# Fitting a helical minibinder to a charged face of Translin

The site on Translin from a Hadesarchaea archaeon posed a problem of mixed chemistry. Its helices presented acidic and basic side chains close together, interspersed with hydrophobic patches, so a charge that suited one neighbour could repel the next.

Target sequence: MKSYRAMKEYFDRQERVAREAEKLSRAVVRACSKGIMRLHAGKGAGTLLLQAKRILQKLEGICENPQSLVVAQQEFGEFFVLNSILNQNRIPEPEEVGIPYYPYLMGLAEVGGELRRAMLDSLRKGELEKAERLLQHMERVFEFLCRFDHPESILPGLRRKRDIYRRILEQSRGDFILAGRGRNV

Starting binder, a 63-residue minibinder: MTLREFLDYLSEQYSKYSEAYRRFRARSSSSDDSVDFEEYFYNRFNRLKNRQYRRYLARRRRR

Computed backbone of the complex, before any changes:
Amino acid sequence: MKSYRAMKEYFDRQERVAREAEKLSRAVVRACSKGIMRLHAGKGAGTLLLQAKRILQKLEGICENPQSLVVAQQEFGEFFVLNSILNQNRIPEPEEVGIPYYPYLMGLAEVGGELRRAMLDSLRKGELEKAERLLQHMERVFEFLCRFDHPESILPGLRRKRDIYRRILEQSRGDFILAGRGRNV
Amino acid sequence: MTLREFLDYLSEQYSKYSEAYRRFRARSSSSDDSVDFEEYFYNRFNRLKNRQYRRYLARRRRR
């Protein structure tokens, strides 16, 4: 059949692009994971944020596999948002982060766990004002997530992630109250 | 065990479980598997916390 060579070349090319996209996606995820670790250690993460953005831009330029791209965008969103909250005391808009709405929302849903981690670290250090500010950011993120009541076909997984976030937030409120009881002489 | 020691324990254990979740998520090819693990992980951590809190309270009552 005359078309076999053209068909094979098409699918061979798709395979090569898919492999490169997976490689770039993993590289974004690794840079973001390192960045988040540095943030919790109280260190600068700006170099890793720039590195992750450069790799993500390359991935966006070649990727036709939406799943690999969304995973990388979500991880980048989480890293960017966590950095903004911890170092600038604000929640950045999706346009500042530079990723689509869906991975931005999913990244917000993930950031709650990292905020609890930072809050617990503040509590053990006796930094109750910082812990309270972190809890307030967790509340604001949750309130925002709750405004999106769209069906699973439109926002896959958001309801389930929001339910987990709610549990994290409830426990974090309890952790804060417990630590406050220990402040009196 | 003091309140400070209890809060140190919580922070250390949550950091450990948070890192485990992040490593699992990075290797997972299924978002459903990653969310299942997250739910399991945070429920287990909260049970561990409640157990240690009860031990903390019990030790304070021994005077």

All structures and binding effects described here were computed, not measured. Each trial mutated the parent sequence, meaning the best binder so far.

## Trial 1

Leu3Ile seemed to hurt predicted binding. In the binder's first helix, both side chains lay against target Leu178 and Gly182, so local contacts did not explain the result. Farther away, binder Tyr21 lost its packing on target Glu110 and its hydrogen bond to Lys161.

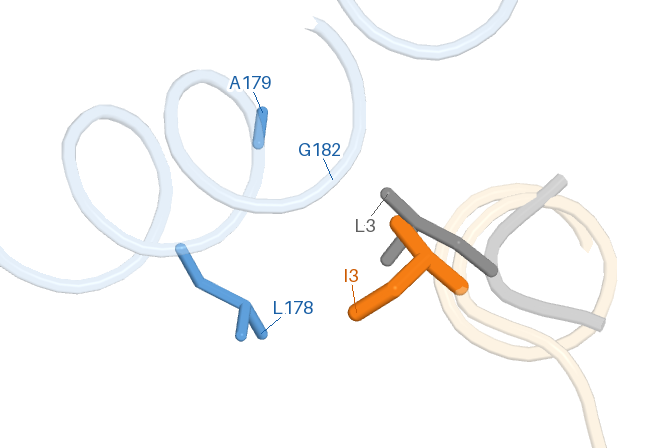
Leu3Ile beside target Leu178, Ala179 and Gly182, with the old side chain gray, the new one orange and target residues blue. Each close-up shows one of several predicted models, with close polar atoms joined by dashes; some don't hold up in repeat predictions, and the text doesn't count them.

## Trial 2

Ser34Arg/Glu38Gln was expected to bind more strongly than the parent sequence, and replaced it. In the second helix, Glu38 had paired with target Lys161 while sitting near the like-charged Glu110. Glutamine hydrogen-bonded to Lys161 and still packed on Ile164, plausibly relieving repulsion. Arg34 merely grazed target Val71, where serine had made no lasting contact. Neither mutation was tested alone.

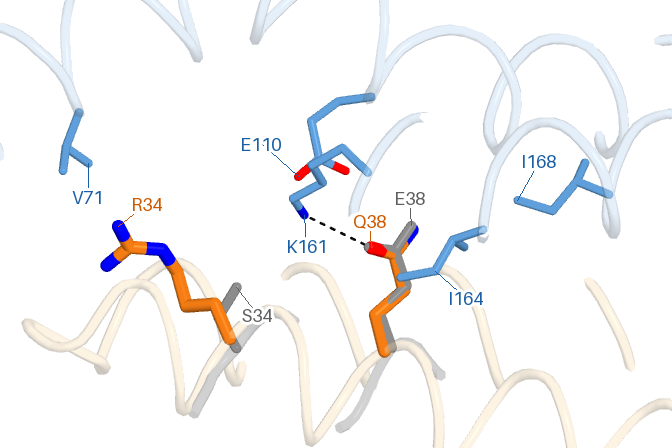
Ser34Arg/Glu38Gln with target Val71, Glu110, Lys161 and Ile164.

## Trial 3

Phe6Ser showed essentially unchanged predicted binding and was not kept. Serine gave up the ring's contact with target Leu178, while binder Asn46 and Tyr53 gained hydrogen bonds to target Arg116 and Arg181. The ring was apparently dispensable, or its loss was offset.

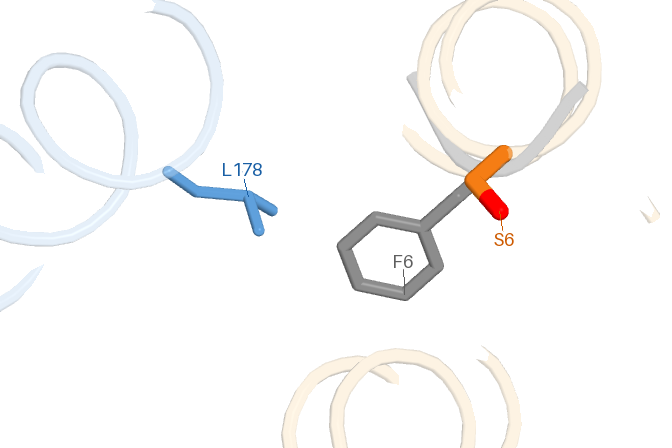
Phe6Ser beside target Leu178.

## Trial 4

Tyr21Asn/Tyr42Trp lost affinity in the model. Tyr21 had hydrogen-bonded to target Glu110 and Lys161, contacts the shorter asparagine did not maintain. Trp42 spread from target Ile168 onto Arg116, Arg167 and Gln171, but binder Asn46 lost its contact with Gln171. Either the lost bonds or the added bulk could have been responsible.

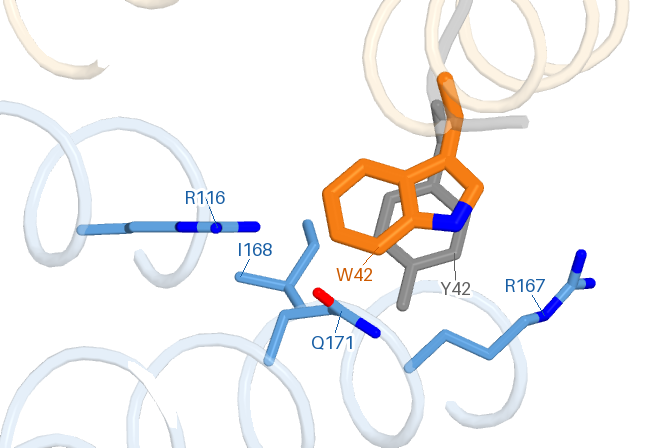
Tyr42Trp with target Arg116, Arg167, Ile168 and Gln171.

## Trial 5

Ser31Glu was a predicted improvement and entered the parent sequence. Serine, in the second helix, had no steady partner. Glutamate packed on target Met106 and formed a salt bridge with Lys161, so its reach and charge probably supplied the gain. Meanwhile, binder Gln38 shifted its hydrogen bond from target Lys161 to Glu110, and Asp32 lost a salt bridge to Arg160.

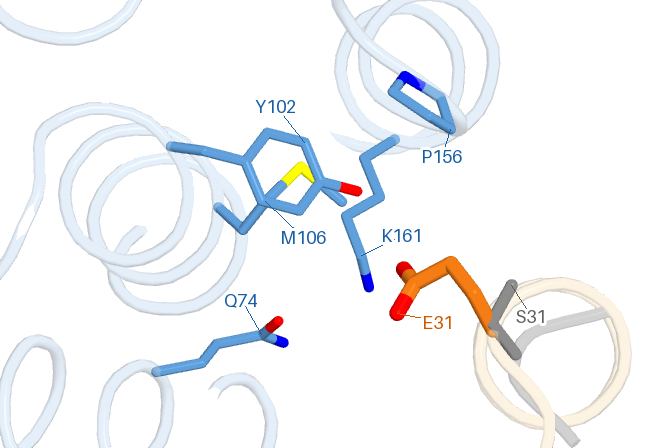
Ser31Glu with target Gln74, Met106 and Lys161.

## Trial 6

Tyr42Ile/Phe45Glu appeared to hurt computed binding severely. Tyr42 had rested on target Ile168 and Phe45 on Arg116, but the variant could not be placed reliably on the target, leaving no new contacts to interpret. Losing the ring at 45, or introducing residues less suited to this helix surface, may have contributed.

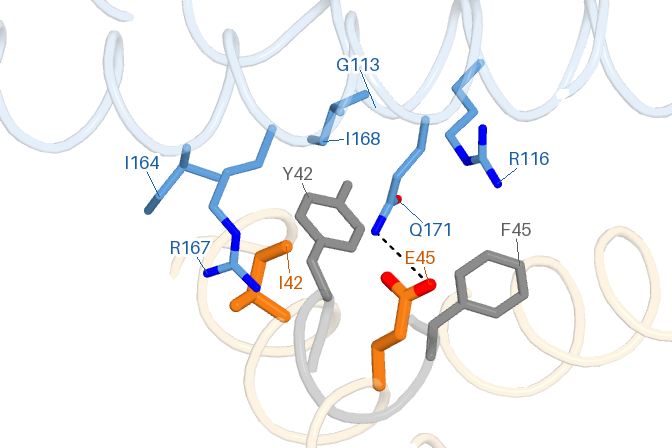
Tyr42Ile/Phe45Glu with target Arg116, Ile164 and Ile168.

## Trial 7

Ser18Gln was expected to bind on par with the parent sequence, which stayed in place. Glutamine preserved this first-helix position's hydrogen bond to target Glu114 and added packing on Gly113, Glu114 and Arg117. Binder Ser15 lost its hydrogen bond to Arg117, perhaps cancelling any benefit.

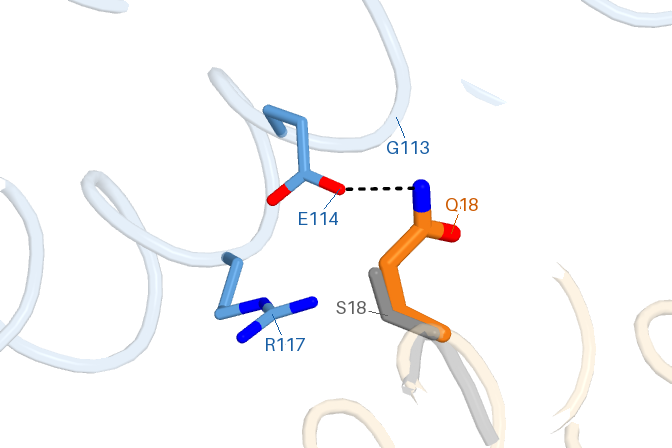
Ser18Gln with target Gly113, Glu114 and Arg117.

## Trial 8

Ala26Arg/Glu31Asp showed similar modelled binding and was set aside. Arg26 packed on target Val29, which alanine had only brushed. Asp31 left target Met106 but retained the Lys161 salt bridge, suggesting that charge mattered more than length here, although Arg26 could have masked a cost.

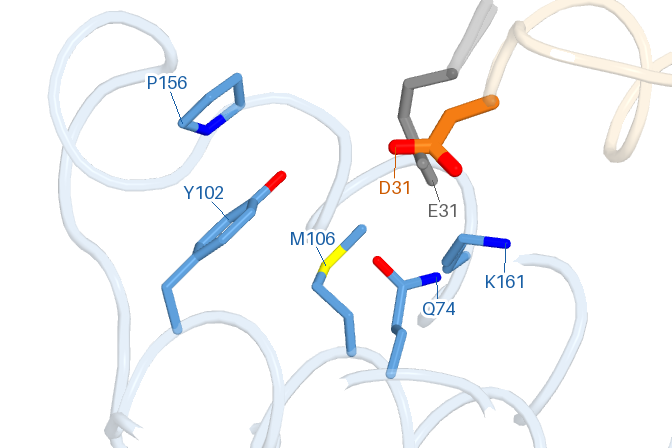
Glu31Asp with target Met106 and Lys161.

## Trial 9

Glu19Trp/Glu39Tyr lost predicted affinity. Glu19 had paired with target Arg117, and Glu39 with Arg160 and Arg167. Trp19 instead lay against target Met37, while Tyr39 hydrogen-bonded to Asp163 and stayed on Ile164. The aromatic contacts probably could not compensate for removing acids from this arginine-rich surface.

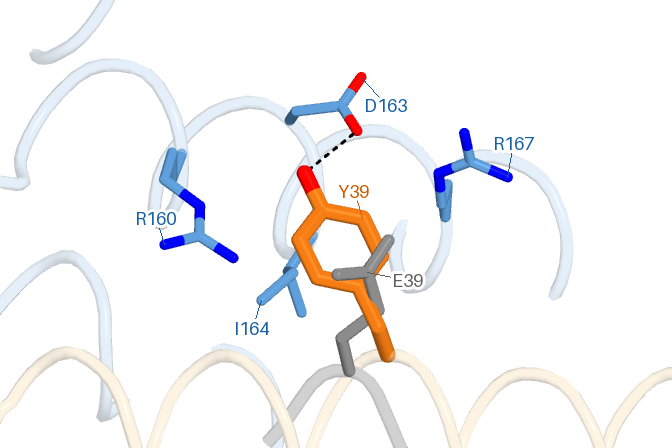
Glu39Tyr with target Arg160, Asp163, Ile164 and Arg167.

## Trial 10

Arg25Pro/Glu31Asn was a computed setback. Arg25 had formed salt bridges with target Glu75, Glu78 and Glu110; proline, which also tends to disrupt helices, held no contact. Asn31 stayed on target Met106 and hydrogen-bonded to Tyr102, but lost the Lys161 salt bridge. Both mutations removed complementary charges, so either could have contributed.

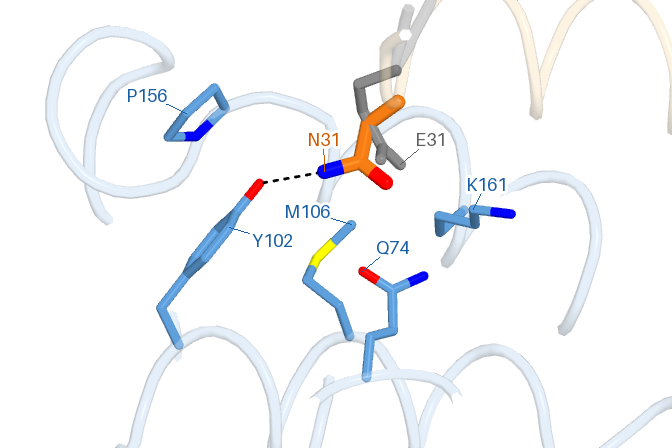
Glu31Asn with target Tyr102, Met106 and Lys161.

## Trial 11

Arg22Lys seemed not to matter for predicted binding and was not adopted. Lysine, in the first helix, kept the salt bridges to target Glu78 and Glu114 but lost the one to Glu75 and the packing on Ser33. Arginine's broader network was apparently unnecessary.

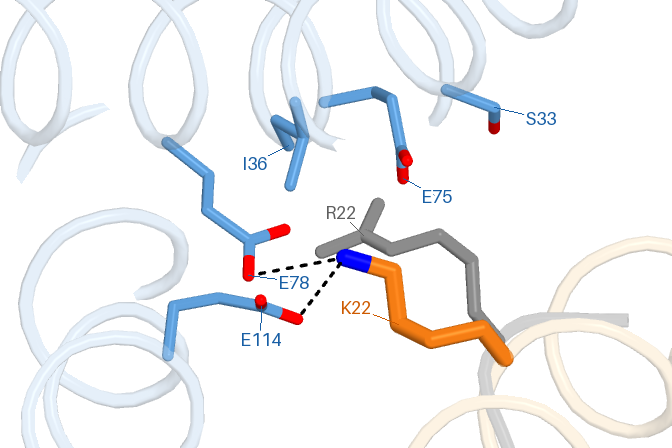
Arg22Lys with target Ser33, Glu75, Glu78 and Glu114.

## Trial 12

Val35Asp/Tyr42Leu was expected to bind more strongly and became the parent sequence. Val35 had only packed against target Arg160 and Lys161. Aspartate formed a salt bridge with Lys161 and packed on Arg160 and Ile164, though it approached the like-charged Glu110. Leu42 preserved the contact with target Ile168 using a smaller, helix-friendly side chain. Better charge matching was a plausible cause, but the mutations were not separated.

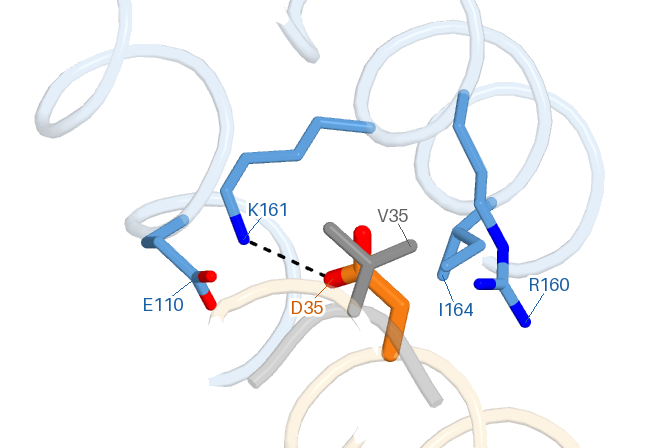
Val35Asp with target Glu110, Arg160, Lys161 and Ile164.

## Trial 13

Arg4Gln/Tyr14Phe showed unchanged computed binding and was not retained. Gln4 hydrogen-bonded to the backbone of target Arg124, where Arg4 had lacked a stable partner, while binder Asp8 lost its salt bridge to that residue. Phe14 gave up tyrosine's hydrogen bond to the target Gly113 backbone but still packed on Gly113, Arg116, Arg117 and Leu120.

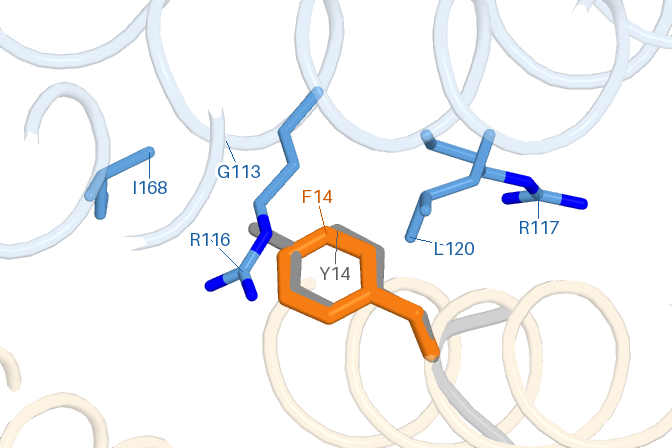
Tyr14Phe with target Gly113, Arg116, Arg117 and Leu120.

## Trial 14

Ser18Gln, now on the updated parent sequence, kept the same predicted affinity and was again left out. Glutamine still bonded to target Glu114 and packed more broadly than serine, while binder Ser15 again lost its bond to Arg117.

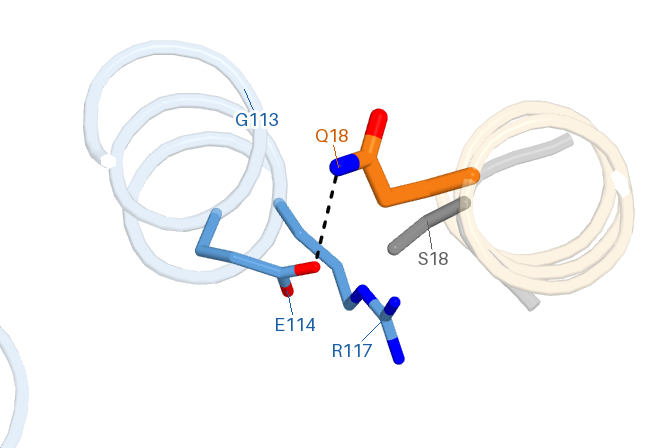
Ser18Gln beside target Gly113, Glu114 and Arg117.

## Trial 15

Ser11Ala/Ser18Gln was a neutral change in the model, leaving the parent sequence intact. Alanine packed on target Leu120 and Arg124 as serine had, suggesting that the hydroxyl was unnecessary. Gln18 repeated its earlier contacts, and binder Asp8 disengaged from target Arg124.

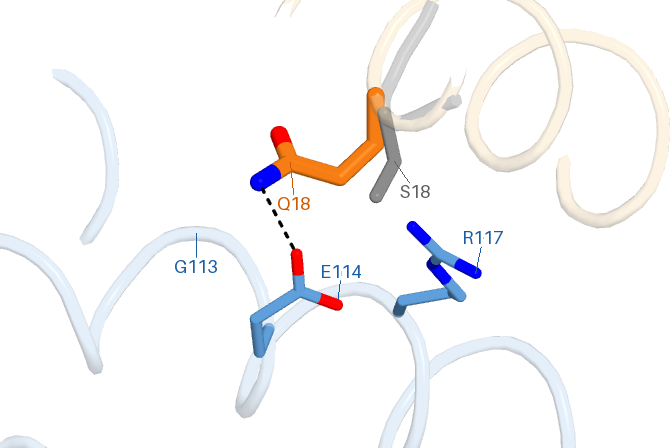
Ser18Gln near target Gly113, Glu114 and Arg117.

## Trial 16

Tyr14Phe/Asp36Ser made little apparent difference to computed binding and was not kept. Phe14 again retained the ring's packing without the bond to target Gly113. In the second helix, Ser36 replaced a salt bridge to target Arg160 with a hydrogen bond.

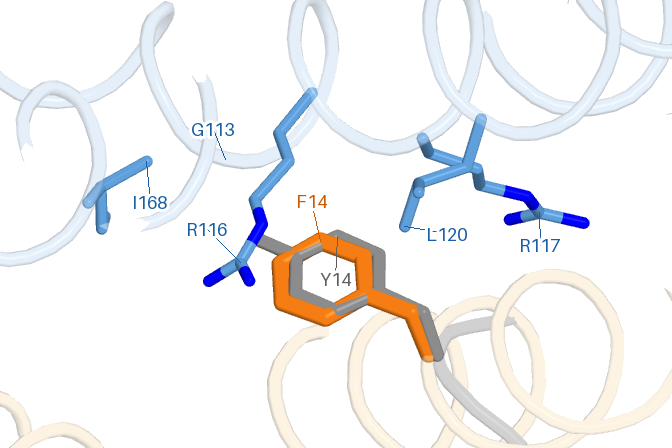
Tyr14Phe beside target Gly113, Arg116, Arg117 and Leu120.

## Trial 17

Asp36Ser alone was expected to match the parent sequence in binding, and was not adopted. Serine again hydrogen-bonded to target Arg160, which binder Asp32 and Glu39 also engaged, perhaps making this charge redundant. The result also implied that tyrosine's hydroxyl at 14 had contributed little.

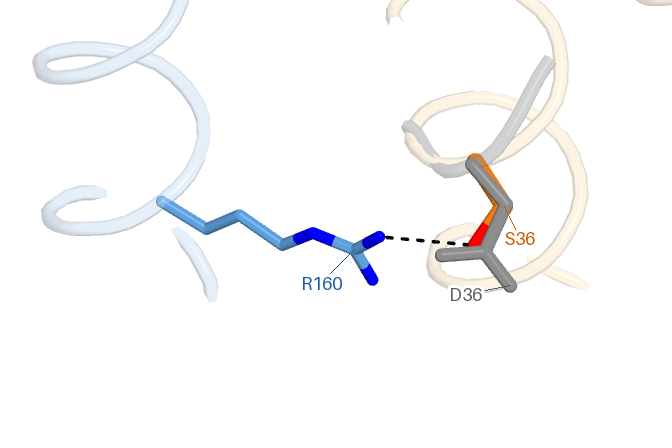
Asp36Ser beside target Arg160.

## Trial 18

Leu3Phe/Arg22Ala showed about the same predicted binding and was not carried forward. Leu3 had by then settled on target Gly182 and Arg183; phenylalanine lay on Ala179 and Gly182. Ala22 abandoned the salt bridges to target Glu75, Glu78 and Glu114, along with packing on Ser33 and Ile36. The contacts did not explain this tolerance, though Phe3 might have compensated.

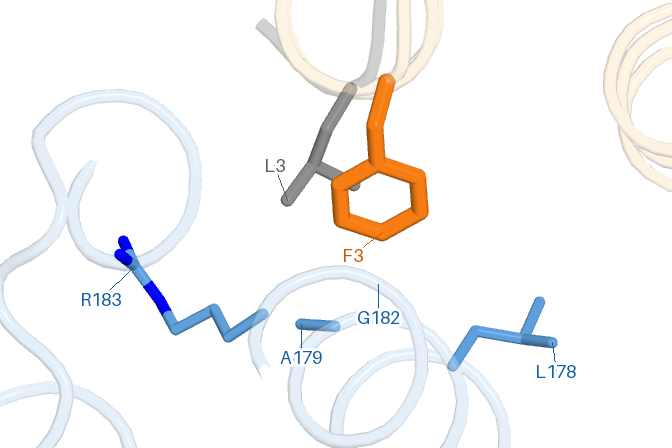
Leu3Phe with target Leu178, Ala179, Gly182 and Arg183.

## What the target wanted

The best design came from trial 12 and carried Ser31Glu/Ser34Arg/Val35Asp/Glu38Gln/Tyr42Leu, all in the second helix. It was predicted to bind far better than the starting binder, with a confidently modelled interface.

Final binder: MTLREFLDYLSEQYSKYSEAYRRFRARSSSEDDRDDFQEYFLNRFNRLKNRQYRRYLARRRRR

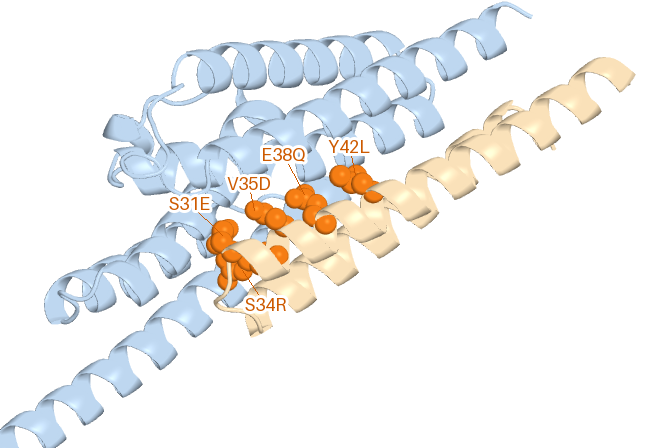
The final complex, with the target pale blue, the binder pale orange and side chains that differ from the start shown as orange spheres.

The predictions favored acids facing target Lys161, most clearly at binder position 31 and probably at 35, with neutral glutamine at 38 near target Glu110. They also favored keeping binder Glu19 and Glu39 against the target's arginines, and Tyr21 and Arg25 against its acidic patch, although this evidence came from paired mutations.

Packing in the preferred model rested on an aromatic ring at binder position 14 against target Gly113 and Leu120, leucine at 42 on Ile168, and phenylalanine at 45 on Arg116. Binder positions 6, 11, 18, 22 and 36 tolerated the substitutions tried.

The predictions argued against isoleucine at 3, against trading complementary charges for aromatics or proline, against Tyr21Asn/Tyr42Trp, and above all against Tyr42Ile/Phe45Glu. Extra contacts alone did not reliably improve modelled binding; matching the local charge appeared to matter more.